The target is an Mrr N-terminal domain-containing protein from the bacterium Maridesulfovibrio ferrireducens, and the sequence used here may be just one domain of it. Its binding site is a largely helical surface where aromatic and aliphatic side chains lie among lysines and histidines. The binder is an 85-residue minibinder.

Target sequence: MINTPKFYDLMTPVLRVLESLGGSANILEITEHIVNHLYLTEKAAKYLNNPGRTHQTKLECRIYHANKYLCCYGVLEEIEPDIWGLTDKYEPGMIVTHDHIIKAAMEKLTA

Starting binder: MTLEEKKKALSEEAVKRALEKFEELLAEAGGKPSEKEKREILKELEKYILAFFIVPGHGGLGDEPDLVNKVVEKVSRIAQKVMDQ

Folding the sequences together gives this model.
């Protein structure tokens, strides 16, 4: 019954949250604001990502994964360990979809 | 082929392809990269692996963080060891 958003449904929300936080934040700050931004239930927000030895939630894991693809796309960067910041390629209101990521990936693998 | 067998096969292919990409990047850096070049090679390898898992035909395995992370960690460990000695 726990329905955690997929990474491709989290990419644009991450960008919006980062914009509202002044352009950069750590994974915990991003995750907390995503919960509010998407109106996630407390149960969904706290569901753990087993089998980790960590206290990482499934949501946090998927947000981290979304951040990685946003970095691959060029609109996000890890400025320092666990400090995620918007790059000069980001434009306010930008939307990044699953298809955008797929298209960029296909171009990368065929180049 | 089961889902787990497919994941294993794609992970093995991803490692193989990424290490082939690593050889290309290492050659472009002249075989002994600077510390800055080492970091850039590792970043490029991660991007390549992420791209591999998301393309059509790889079954949406790009939404499998644990799988993708295992491949990135394995390739990064091998590449770092080679670049350091």
């Amino acid at each position: 019954m726990i329905n955690t958003p997929k990474f491709y449904d989290l990419m644009t929300p991450v960008l919006r949250v980062l914009e509202s936080l002044g352009g950069s934040a750590n994974i915990l700050e991003i995750t907390e604001h995503i919960v509010n931004h998407l109106y996630l239930t407390e149960k969904a927000a706290k569901y753990l990502n087993n089998p980790g030895r960590t206290h990482q939630t499934k949501l946090e894991c998927r947000i981290y994964h979304a951040n990685k693809y946003l970095c691959c796309y060029g609109v996000l960067e890890e400025i320092e360990p666990d400090i995620w910041g918007l790059t000069d390629k980001y434009e306010p209101g930008m939307i990044v979809t699953h298809d955008h990521i797929i298209k960029a990936a296909m171009e990368k693998l065929t180049a | 082929m089961t889902l787990e067998e497919k994941k294993k096969a794609l992970s093995e292919e991803a490692v193989k392809r990424a290490l082939e990409k690593f050889e290309e990047l290492l050659a472009e850096a002249g075989g002994k990269p600077s510390e800055k070049e080492k970091r850039e090679i590792l970043k490029e390898l991660e991007k390549y692996i992420l791209a591999f898992f998301i393309v059509p035909g790889h079954g949406g395995l790009g939404d499998e963080p644990d799988l993708v992370n295992k491949v990135v960690e394995k390739v990064s460990r091998i590449a770092q060891k080679v670049m350091d000695q």

At the outset, the binder's second helix lies across the target's Lys68, Tyr69 and Cys72 and the helix bearing Ala105, Lys108 and Leu109. The loop after it reaches the target's Lys6 and Phe7, and the third helix meets the target's Cys61 and His65. Every structure and outcome here is a computational prediction, with no assay behind it. Each mutant is compared with the parent sequence, meaning the best design so far, and swaps are always in the binder.

Lys47Phe, in the second helix, is predicted to strengthen binding. The lysine rests against the target's Cys72, while the phenylalanine also reaches Cys71 and Lys108, and the binder's Ala51 picks up Lys108 as well. A ring probably suits the nonpolar cysteines and the hydrocarbon stem of Lys108 better than another positive charge does. Phe47 joins the parent sequence.

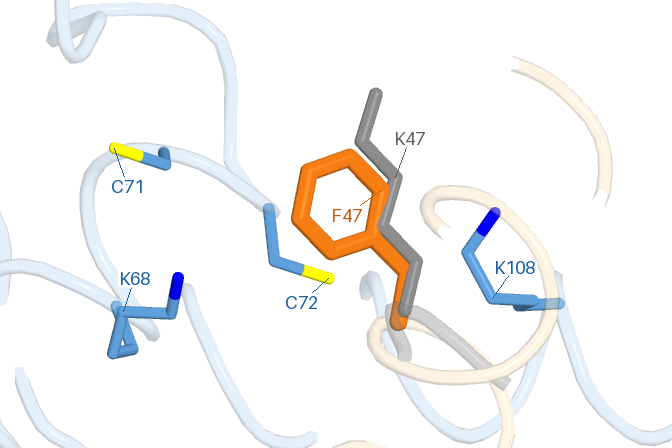
Lys47Phe, with the old side chain in gray, the new one in orange and the target's Lys68, Cys71, Cys72 and Lys108 in blue. Dashes in these pictures mark polar contacts in a single prediction; only those that persist from model to model count as bonds in the text.

Further along that helix, Ile54Val is also predicted to strengthen binding. Valine is one carbon smaller, and it keeps the target's Phe7, Tyr69 and Ile101 while letting go of His98. Elsewhere, the binder's Asp66 gains a hydrogen bond to the target's Asn49. The smaller side chain may let the binder settle more comfortably into this hydrophobic patch. Val54 is carried forward.

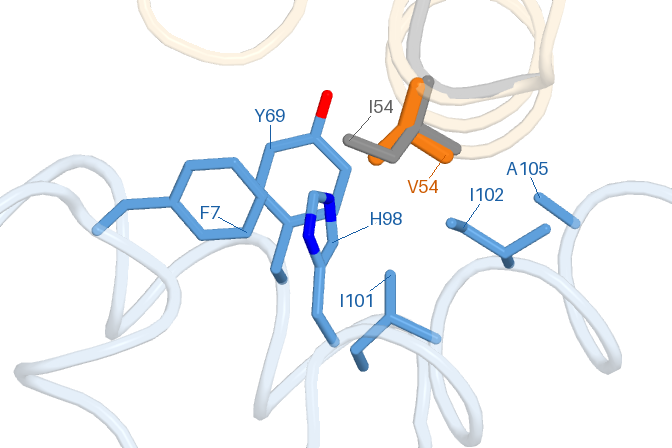
Ile54Val among the target's Phe7, Tyr69, His98, Ile101, Ile102 and Ala105.

Thr2Ser, Glu24Lys, His58Asn and Asp66Glu together strengthen predicted binding. Positions 2 and 24 have no lasting contact with the target before or after, and the new Asn58 only grazes the target's Leu109. In the third helix, Glu66 hydrogen-bonds to the target's Asn49 and Asn50, just as the aspartate does in the parent. These contacts offer no clear explanation, and no single swap can take the credit. All four stay.

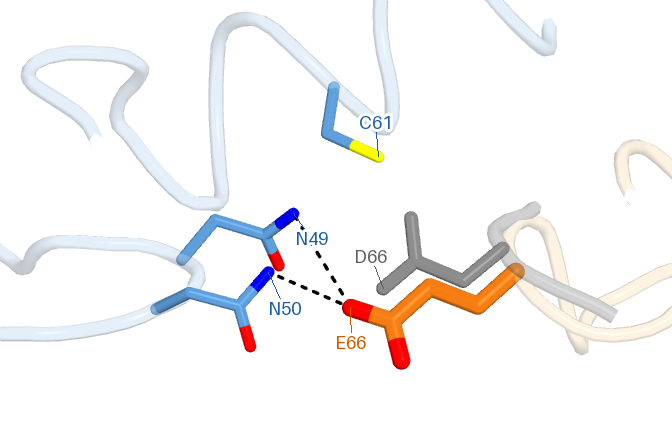
Asp66Glu beside the target's Asn49, Asn50 and Cys61.

Glu46Arg, back in the second helix, is predicted to weaken binding. The glutamate lies against the target's Lys68 and forms a salt bridge with it, whereas the arginine finds no stable partner. Reversing the charge likely turns an attraction into a repulsion, and the parent keeps Glu46.

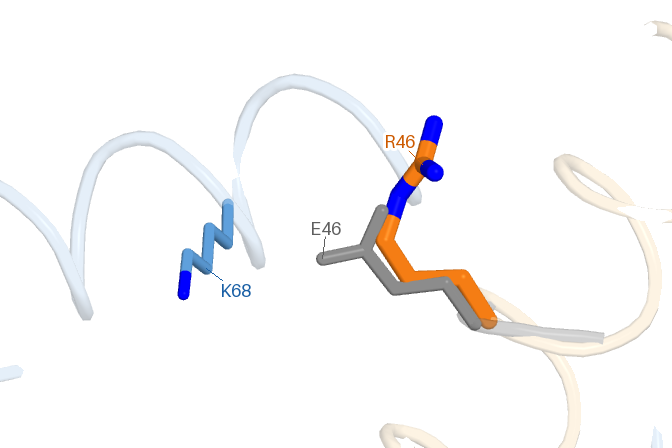
Glu46Arg next to the target's Lys68.

With Leu50Phe, predicted binding weakens sharply. The leucine nestles against the target's Lys68 and Tyr69, and its backbone hydrogen-bonds to Tyr69. Phenylalanine retains all of this and adds His65, so the contacts alone do not account for the loss. A rigid ring may simply be an awkward shape for this spot. Leu50 remains.

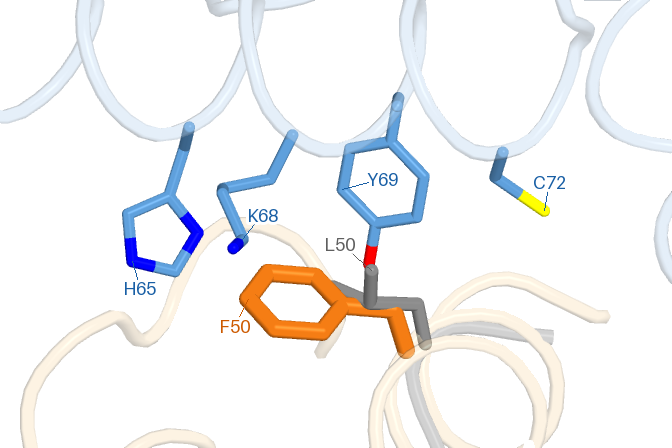
Leu50Phe with the target's His65, Lys68, Tyr69 and Cys72.

Val54Thr is predicted to weaken binding greatly. Threonine has nearly the shape of valine, with a hydroxyl in place of a methyl. It hydrogen-bonds to the target's Tyr69 and touches Ala105, but loses Phe7 and Ile101.

The rest of the interface shifts too. The binder's Glu46 gains the target's Tyr64, Phe47 trades Cys71 for Lys68, Leu50 leaves Lys68, and Gly62 loses its backbone hydrogen bond to His65. The new polar contacts apparently cannot make up for the lost hydrophobic fit, and the swap is dropped.

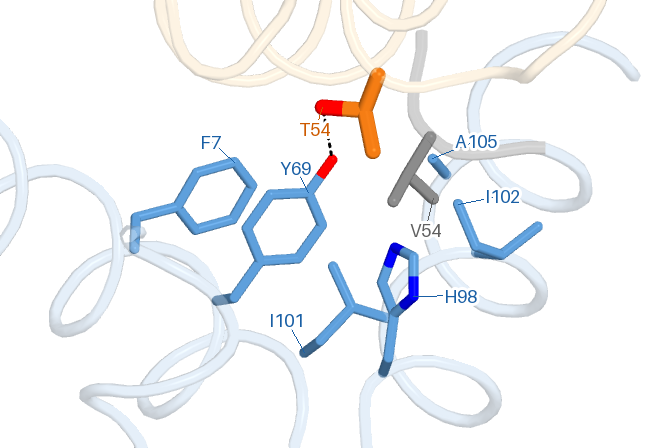
Val54Thr amid the target's Phe7, Tyr69, Ile101 and Ala105.

A mutant combining Phe53Gly, Asn58Arg, Pro65Arg and Glu66Arg is predicted to bind far more weakly. It cannot be placed reliably on the target, so only the parent's contacts offer clues. There, Phe53 and Asn58 just brush the target's Tyr69 and Leu109 respectively, Pro65 sits against Cys61 and His65, and Glu66 bonds to Asn49 and Asn50. Glycine could loosen the second helix, and the arginines bring bulk and positive charge toward a site already carrying lysines. Their effects cannot be separated, and none is kept.

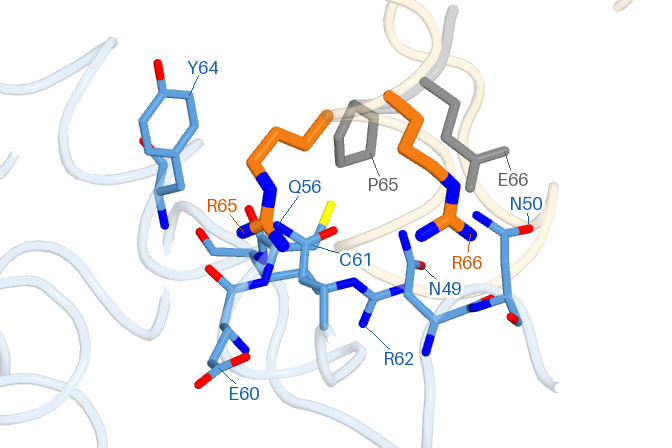
Pro65Arg and Glu66Arg, with the mutant overlaid on the parent's pose, near the target's Asn49, Asn50, Cys61 and Arg62.

For Val54Ser, the prediction is much weaker binding. Of valine's partners on the target, serine keeps Tyr69 and gives up Phe7 and Ile101. Taken with the isoleucine and threonine results, this suggests that the position needs a nonpolar side chain, with valine about the right size. The parent is unchanged.

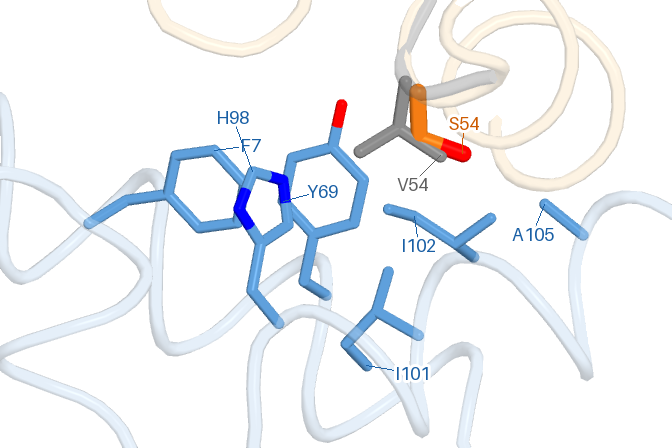
Val54Ser with the target's Phe7, Tyr69 and Ile101.

Together, Tyr48His, Leu50Met, Ala51Asp and Asp63His are predicted to weaken binding severely, and no dependable bound structure emerges. In the parent, Tyr48 leans on the target's Leu109, Leu50 on Lys68 and Tyr69, and Ala51 on Ala105, Lys108 and Leu109, while Asp63 forms a salt bridge with Lys6. Burying a charge in the alanine's snug site could be costly, as could losing the salt bridge, but neither is isolated here. The set is discarded.

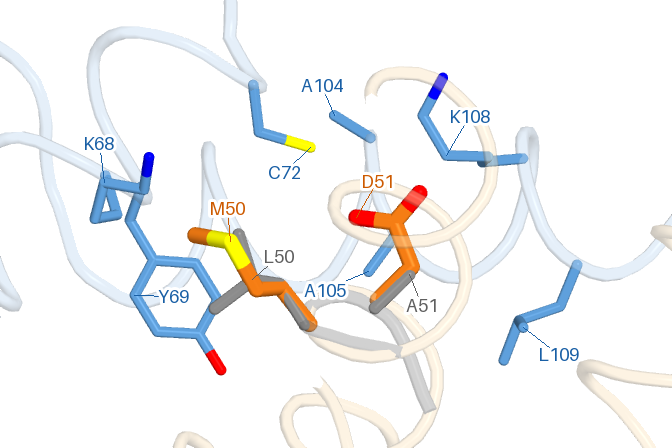
Leu50Met and Ala51Asp, overlaid on the parent's pose, with the target's Lys68, Tyr69, Ala105, Lys108 and Leu109.

Asp63Gln, in the loop after the second helix, weakens predicted binding. The aspartate lies along the target's Lys6, Phe7 and Tyr8 and pairs with the lysine's charge. Neutral glutamine holds on to Tyr8 alone, which suggests that the negative charge helps anchor this loop. Asp63 stays.

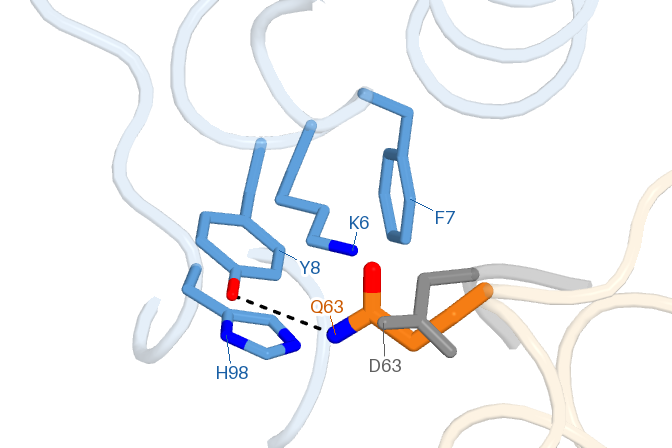
Asp63Gln near the target's Lys6, Phe7, Tyr8 and His98.

Leu50Pro, Ala51Asp, Phe52Tyr and Asp63Gln in combination bring a steep fall in predicted binding. The mutant has no trustworthy position on the target. Proline tends to disrupt a helix, and here it replaces the leucine that meets the target's Lys68 and Tyr69. Asp51 again puts a charge where alanine fits against Ala105 and Leu109, while the parent's Phe52 only skims Leu109. Asp63Gln is less harmful alone, so the other swaps probably add to the damage. None is retained.

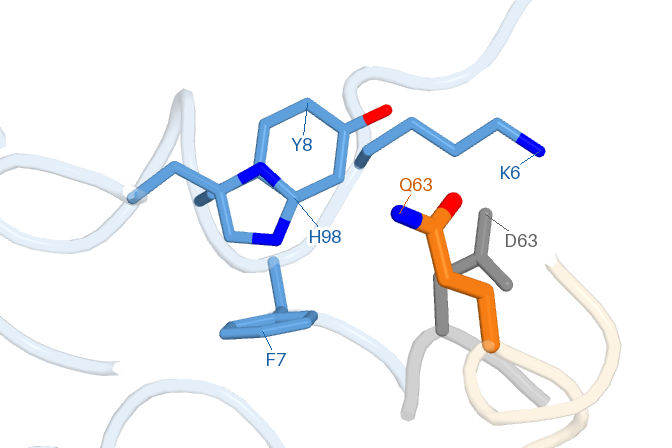
Asp63Gln, overlaid on the parent's pose, beside the target's Lys6, Phe7 and Tyr8.

Binding is predicted to be far weaker with Tyr48Asn, Val55Glu, Asp63Trp and Val68Ile, and the model cannot settle on a complex. In the parent, Tyr48 touches the target's Leu109, and Val55 touches Ala105, Met106 and Leu109, so polar replacements plausibly suit that surface poorly. Tryptophan also removes the charge that pairs with the target's Lys6, and isoleucine enlarges the binder's Val68 where it meets His65. Any of these could contribute, and the parent stands.

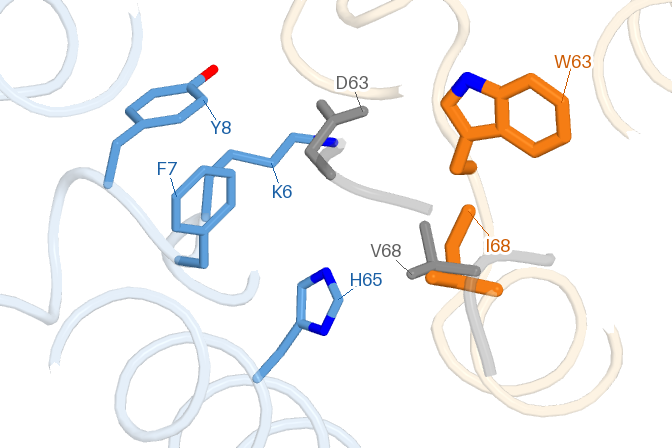
Asp63Trp and Val68Ile, overlaid on the parent's pose, with the target's Lys6, Phe7, Tyr8 and His65.

Leu50Tyr is predicted to weaken binding. Like phenylalanine, tyrosine keeps the target's Lys68 and Tyr69, preserves the backbone hydrogen bond and adds His65. Both rings fare worse than leucine despite the extra contact, which points to shape, though the contacts do not show why tyrosine costs less. The parent keeps its leucine.

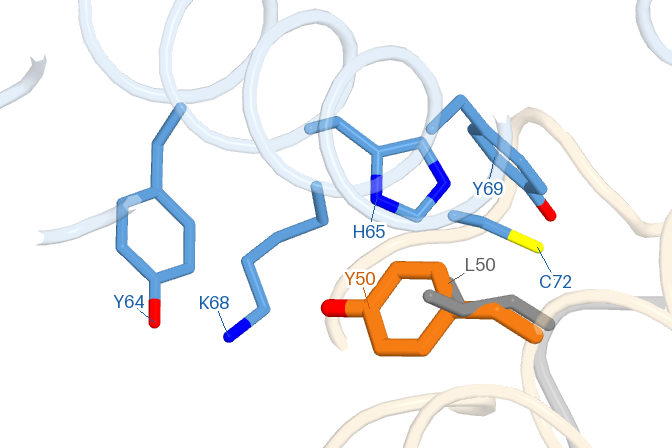
Leu50Tyr with the target's Tyr64, His65, Lys68, Tyr69 and Cys72.

Pro56Ile weakens predicted binding by a wide margin. This loop proline rests on the target's Ile102, but the isoleucine makes no lasting contact. Further along, the binder's Gly62 loses its backbone hydrogen bond to the target's His65, and Asp63 switches its salt bridge from Lys6 to Arg62. Proline restricts the backbone, so it probably holds the loop in a shape that presents those residues to their partners. Pro56 is kept.

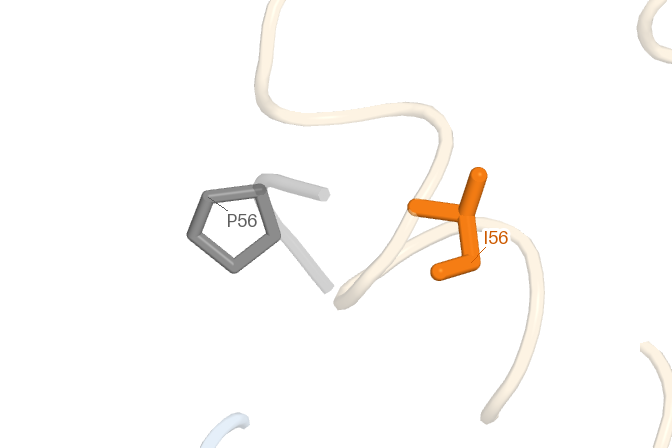
Pro56Ile, with the parent binder overlaid on the new pose and no target residue close enough to be drawn.

Phe47Met is predicted to weaken binding. Methionine keeps the target's Cys72 and Lys108 but loses Cys71, while the binder's Leu50 gains Cys72. The starting lysine also misses Cys71, so a broad ring seems to cover this patch better than a slender, flexible chain. Phe47 stays.

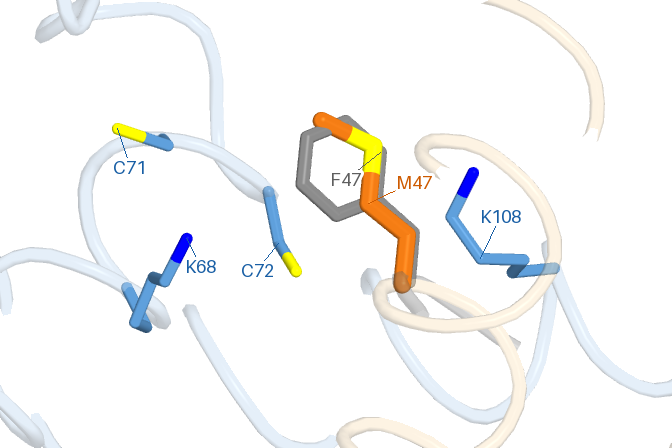
Phe47Met against the target's Lys68, Cys71, Cys72 and Lys108.

Combining Phe47Val, Tyr48Leu, Ala51His and Glu66His is predicted to weaken binding markedly, leaving no credible bound arrangement. Valine may be too short to span the target's Cys71, Cys72 and Lys108, and leucine replaces the ring resting on Leu109. Histidine could crowd Ala105 at position 51 and disturb the hydrogen bonds to Asn49 and Asn50 at position 66. The blame cannot be divided among them, and the mutant is set aside.

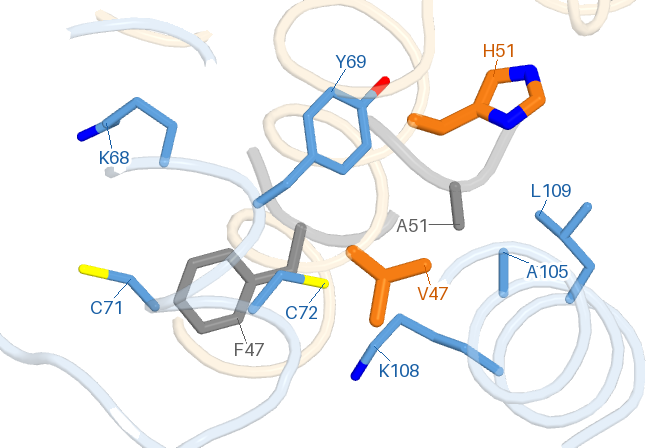
Phe47Val and Ala51His, overlaid on the parent's pose, with the target's Cys71, Cys72, Ala105, Lys108 and Leu109.

The best design overall carries Thr2Ser, Glu24Lys, Lys47Phe, Ile54Val, His58Asn and Asp66Glu. It is predicted to bind far more strongly than the starting binder, and its interface is modelled with confidence.

Final binder: MSLEEKKKALSEEAVKRALEKFEKLLAEAGGKPSEKEKREILKELEFYILAFFVVPGNGGLGDEPELVNKVVEKVSRIAQKVMDQ

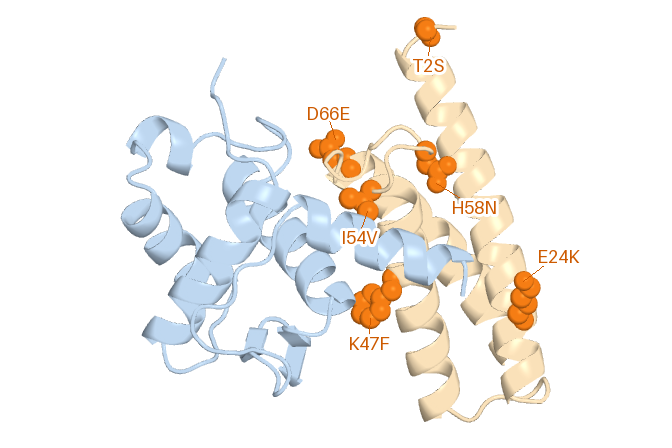
The final complex, with the target in pale blue, the binder in pale orange and the side chains that differ from the start as orange spheres.

Against this target, the predictions favor a binder whose second helix offers carefully sized nonpolar side chains. That means phenylalanine at 47 for the target's Cys71, Cys72 and Lys108, leucine at 50 for Lys68 and Tyr69, and valine at 54 for Phe7, Tyr69 and Ile101. Around them, the predictions favor acidic Glu46 and Asp63 facing the target's Lys68 and Lys6, with Pro56 in the loop.

The binder's Tyr48, Ala51 and Val55 cover the surface around the target's Leu109, and Pro65, Glu66 and Val68 extend the interface toward His65, Asn49 and Asn50. These are changed only in groups, so their individual needs are less certain. The changes the predictions most clearly disfavor are an aromatic ring at 50, a hydroxyl at 54, loss of the proline at 56, and removing or reversing the negative charge at 46 or 63.